# Reshaping a minibinder's interface with a Roadblock/LAMTOR2 protein

The target is a Roadblock/LAMTOR2 domain-containing protein from a Myxococcales bacterium.

Target sequence: MNPNALQPLLDALQQQAGAQTVLLLERSGQRLGASGDVLRMDLTTVGAAATGIRAGAAALARCFGQQGTQELSGQCGDQSFFLMEVDANALLLVVFDHRSNLGLVGHKARRIAPDLAQYLSPSAGGAAALSPDDYENLWG

Starting binder sequence: MSKDEEEDIYLRIDFDNGGYIEMRYEADDLDDGKLRFFKVSYFDADDKDDDDDDEPADPDLQDAARYIFAAMLELLRLIRRR

All structures and effects on binding described here are computed, not measured.

## The C-terminal tail and first strand

The first design mutates Arg81 to Lys in the binder's tail. Predicted affinity is about the same, so the starting design remains the incumbent, the best so far. Arg81 lies against target Arg40, a pairing of like charges, while the lysine, also positive, finds no steady partner.

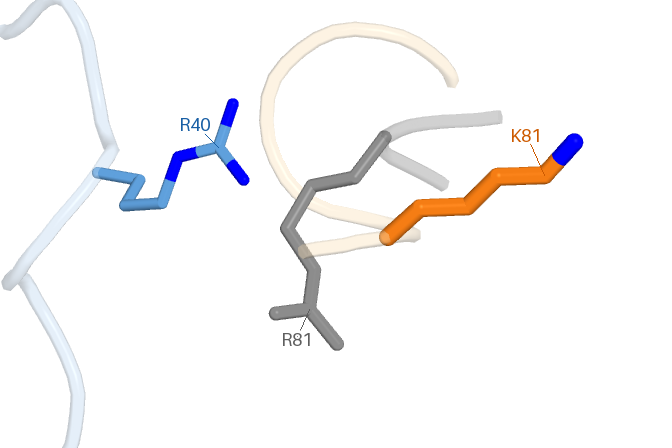
Arg81 to Lys near target Arg40, with the old side chain in gray, the new one in orange and the target in blue. These views use one predicted model apiece and draw its polar contacts as dashes; the text follows the consensus of the predictions, so the two can differ.

Next door, mutating Arg80 to Ile also leaves predicted affinity level. The arginine only grazes target Cys76 and Gln79, whereas isoleucine rests against both. This added packing brings no evident benefit, and the mutation is set aside.

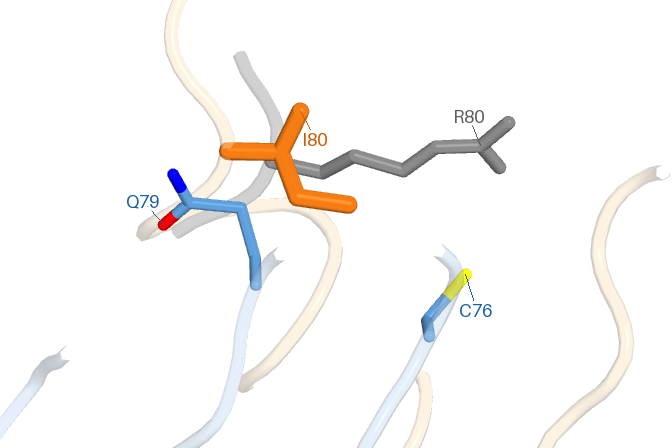
Arg80 to Ile, shown with target Cys76 and Gln79.

In the binder's first strand, a design combines Leu11 to Lys with Asp14 to Arg. Predicted affinity is far lower, and the incumbent stands. Leu11 lightly touches target Ser73, Gly74 and Phe81, and Asp14 forms a backbone hydrogen bond with target Glu71. The mutant cannot be placed reliably on the target, so its contacts are unknown. Burying a lysine's charge near a phenyl ring is a plausible cause, but the design does not separate the two mutations.

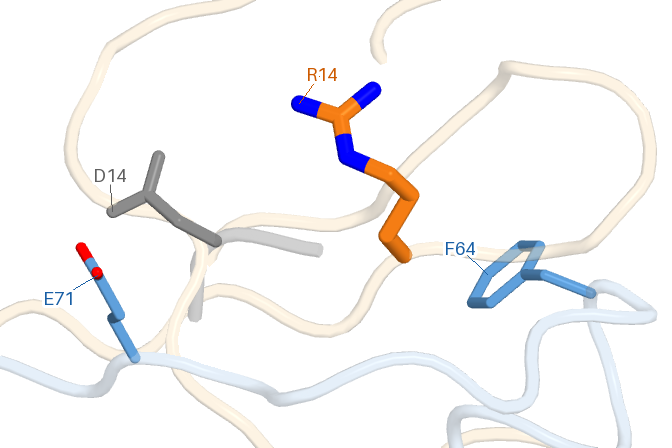
Asp14 to Arg, overlaid on the incumbent's pose, with target Phe64 and Glu71.

Back in the tail, Arg81 to Ala makes no real difference to predicted affinity and is dropped. Alanine removes a positive charge and only brushes target Arg40, but binder Arg82 now sits near that residue. One repulsion may simply replace another, although the earlier lysine result also suggests that position 81 matters little.

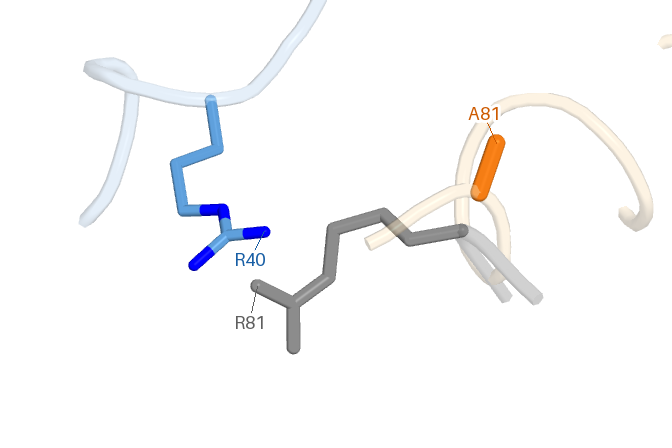
Arg81 to Ala, beside target Arg40.

With Leu11 to Phe in the first strand, predicted affinity is higher. Where leucine scarcely reaches target Ser73, Gly74 and Phe81, the ring packs against them, and binder Ile68 gains contact with target Leu60. Glycine has no side chain and leaves room above a strand, which the larger hydrophobic residue probably fills. This design becomes the incumbent.

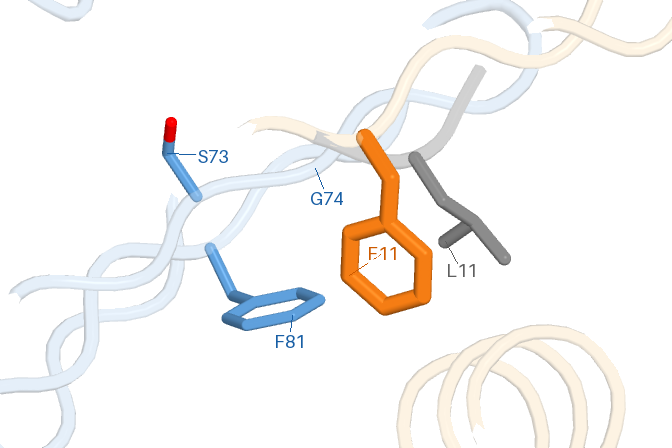
Leu11 to Phe, with target Ser73, Gly74 and Phe81.

Further along the strand, Asp14 to Ser leaves predicted affinity essentially unchanged and is not kept. Serine makes the same hydrogen bond to target Glu71 as aspartate. The bond joins backbone to backbone, which likely explains why the acidic side chain is dispensable.

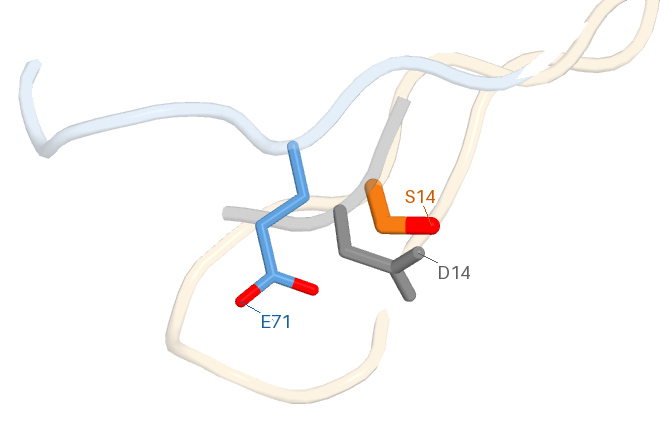
Asp14 to Ser, opposite target Glu71.

## The second strand and the interface helix

Mutating Ile21 to Leu in the binder's second strand yields similar predicted affinity, so Ile21 stays. Both isomers lie against target Leu60 and Phe64, a hydrophobic patch that seems indifferent to where this side chain branches.

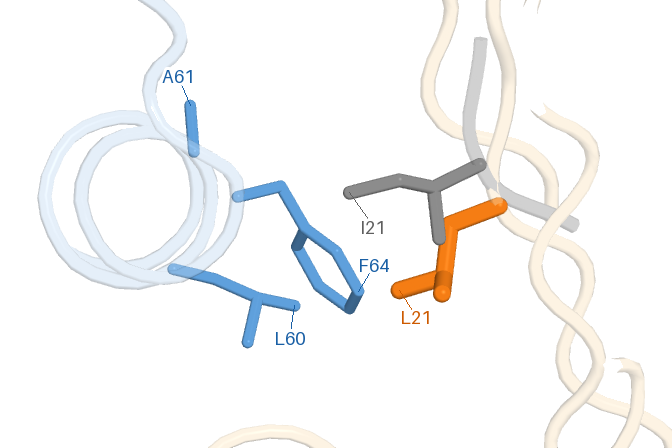
Ile21 to Leu, with target Leu60, Ala61 and Phe64.

Another design pairs Phe15 to Tyr, in the first strand, with Leu75 to Phe, in the binder's interface helix. Predicted affinity holds steady, and neither is carried forward. Tyrosine keeps the contacts with target Ala61, Gln66 and Gln70. The new ring at 75 retains target Ala49, Ile53, Phe81 and Leu93 and adds Ala50, but binder Ala71 loses touch with target Ile53. Gains and losses may cancel, though neither mutation is tested alone.

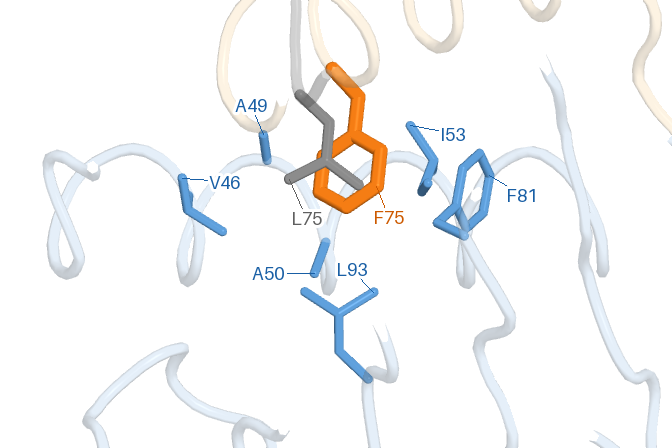
Leu75 to Phe, among target Val46, Ala49, Ala50, Ile53, Phe81 and Leu93.

One position along the helix, Leu76 to Phe gives higher predicted affinity. The ring keeps leucine's contacts with target Cys76, Gln79, Ser80 and Phe81 and extends to Gln75. Elsewhere, binder Phe11 now meets target Ile53 and Ala57, and binder Ile13 meets target Leu60, while binder Ile79 and Arg80 lose some packing. A broad, flat side chain seems to suit these target strands and may also seat the binder's first strand more snugly. Phe76 joins Phe11 in the incumbent.

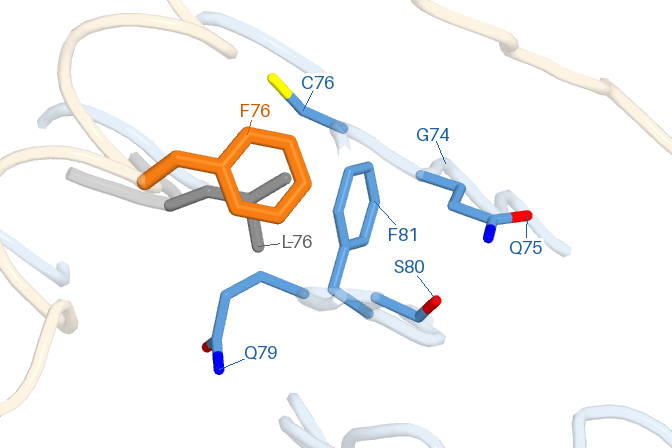
Leu76 to Phe, with target Gly74, Gln75, Cys76, Gln79, Ser80 and Phe81.

## The edges of the interface

At the binder's C-terminus, Arg82 to Asp has no appreciable effect on predicted affinity and is left behind. The arginine makes only glancing contact with target Arg40. A negative charge could in principle attract that residue, but the aspartate forms no lasting contact, perhaps because the chain end is mobile.

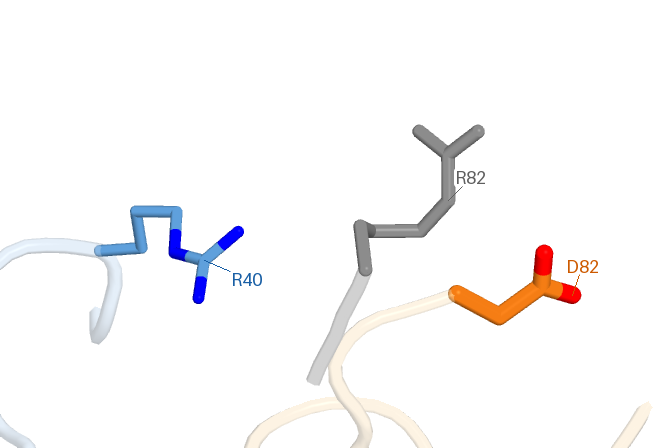
Arg82 to Asp, shown with target Arg40.

Asp53 to Ile, in the binder's fourth strand, comes together with Leu78 to Val, near the end of its helix. The pair has higher predicted affinity. Isoleucine packs against target Phe64, which the aspartate hardly reached, giving the ring a nonpolar neighbor in place of a charged one. Valine, though smaller than leucine, keeps target Thr45 and Val46 and adds Met41 and Asp42. Either mutation or both could be responsible, and both enter the incumbent.

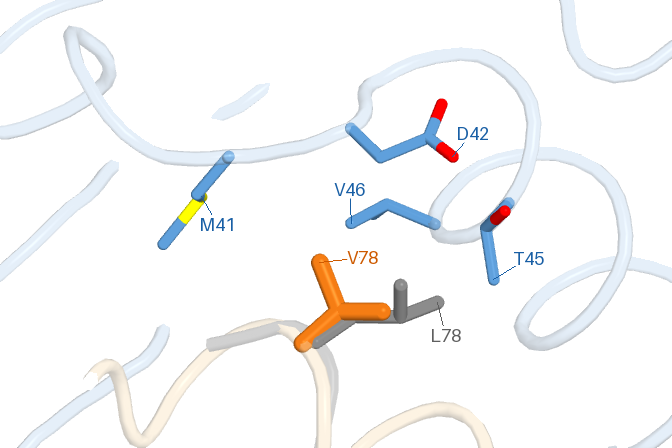
Leu78 to Val, with target Met41, Asp42, Thr45 and Val46.

## Hydrogen bonds and packing across the sheet and helix

Asp14 to Ser returns on this new background, and predicted affinity matches the incumbent's. The first strand's backbone bond to target Glu71 again survives the change of side chain. Asp14 is retained.

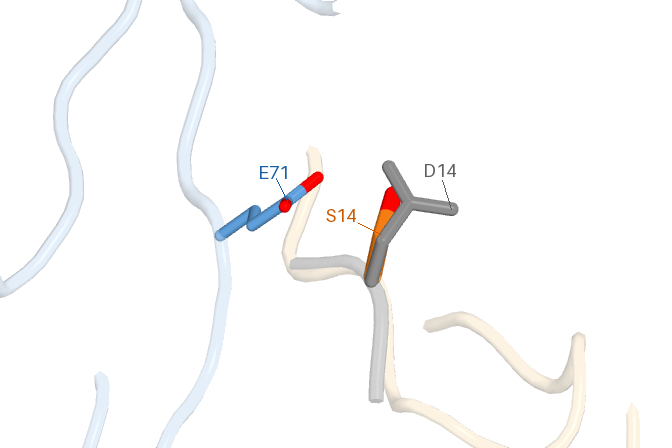
Asp14 to Ser, alongside target Glu71.

When the helix takes the mutation Ile79 to Leu, predicted affinity hardly moves. Leucine preserves the packing against target Met41 and Val95 but loses a hydrogen bond from the binder's backbone to target Gln20. That bond appears to contribute little, and the incumbent keeps Ile79.

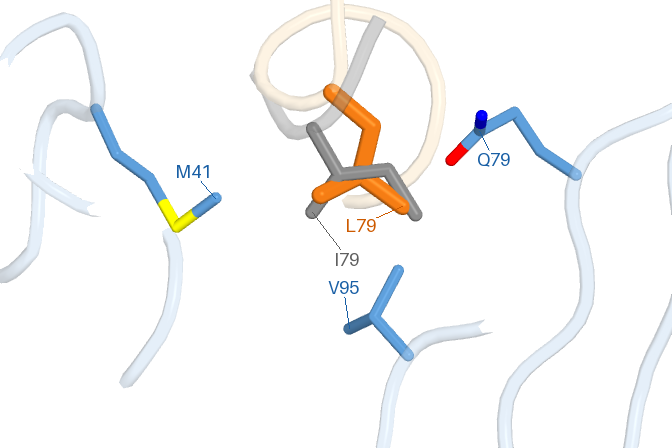
Ile79 to Leu, with target Met41, Gln79 and Val95.

Tyr42 to Phe, in the binder's third strand, is likewise neutral for predicted affinity. Removing the hydroxyl removes a hydrogen bond to target Gln66, but the ring packs against that residue and still meets target Phe64. The bond may be worth little because water can satisfy the same groups. Tyr42 stays.

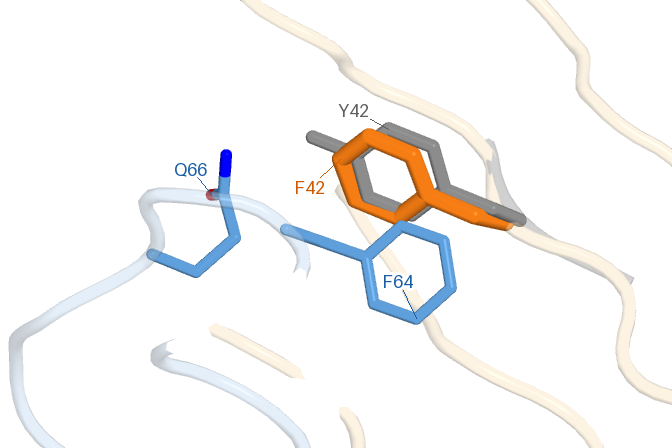
Tyr42 to Phe, near target Phe64 and Gln66.

A design with Tyr10 to Pro in the first strand shows about the same predicted affinity and is not adopted. Proline has no backbone NH and often disrupts strands, yet here a backbone bond with target Gln75 persists, presumably through proline's carbonyl, and its ring rests on that residue. Contacts along the binder's helix are both gained and lost.

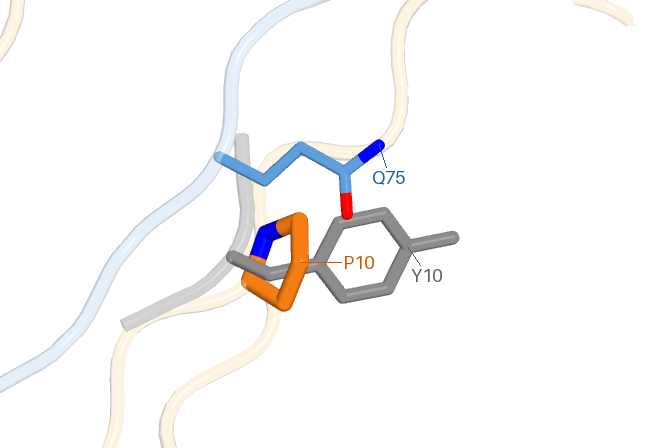
Tyr10 to Pro, opposite target Gln75.

In the helix, Met72 to Leu produces no clear shift in predicted affinity, so the incumbent is unchanged. Both side chains sit against target Ile53 and Phe81, suggesting that a medium-sized hydrophobic residue serves with or without sulfur.

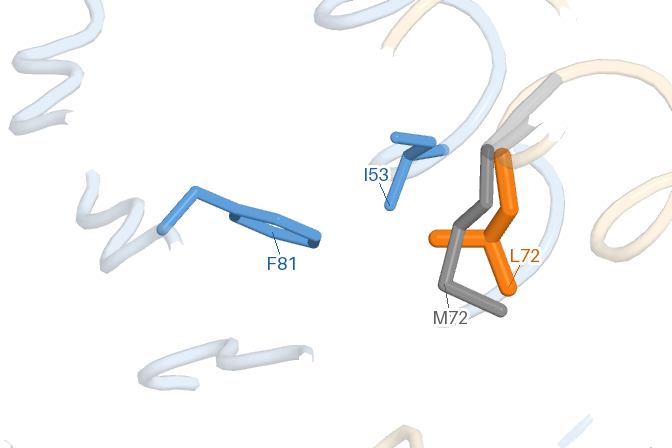
Met72 to Leu, with target Ile53 and Phe81.

## The interface as a whole

The best design carries Leu11 to Phe, Asp53 to Ile, Leu76 to Phe and Leu78 to Val. Its predicted affinity is far higher than the starting design's, and its interface is modelled with confidence.

Final binder sequence: MSKDEEEDIYFRIDFDNGGYIEMRYEADDLDDGKLRFFKVSYFDADDKDDDDIDEPADPDLQDAARYIFAAMLELFRVIRRR

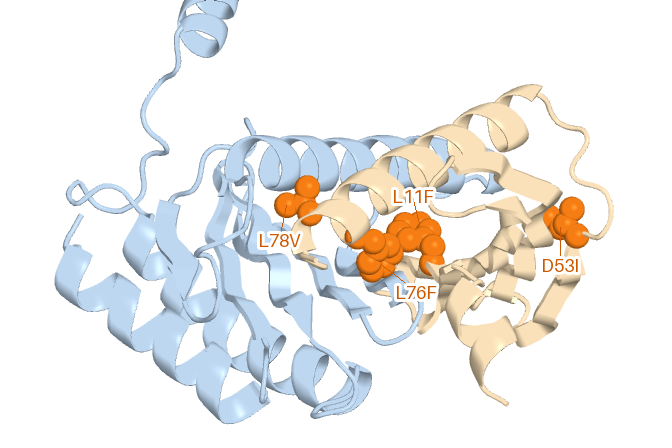
The final complex, with the target in pale blue, the binder in pale orange and the mutated side chains as orange spheres.

The predictions favor a binder that pairs a strand with the target and surrounds it with hydrophobic packing. Binder positions 10, 12 and 14 bond through the backbone to target Gln75, Ser73 and Glu71, with some freedom of side chain at 10 and 14. The clearest preferences are for phenylalanine at binder positions 11 and 76, both reaching target Phe81.

The binder's helix supplies nonpolar residues at 72, 75, 78 and 79, covering target Met41, Val46, Ile53 and Phe81, while binder positions 21, 42, 53 and 61 gather around target Phe64. Binder Ile53 and Val78 are favored as a pair.

The predictions offer no reward for altering the tail's charges, or for switching to leucine at 21, 72 or 79. The combination to avoid is lysine at 11 with arginine at 14, most plausibly because position 11 faces a hydrophobic part of the target.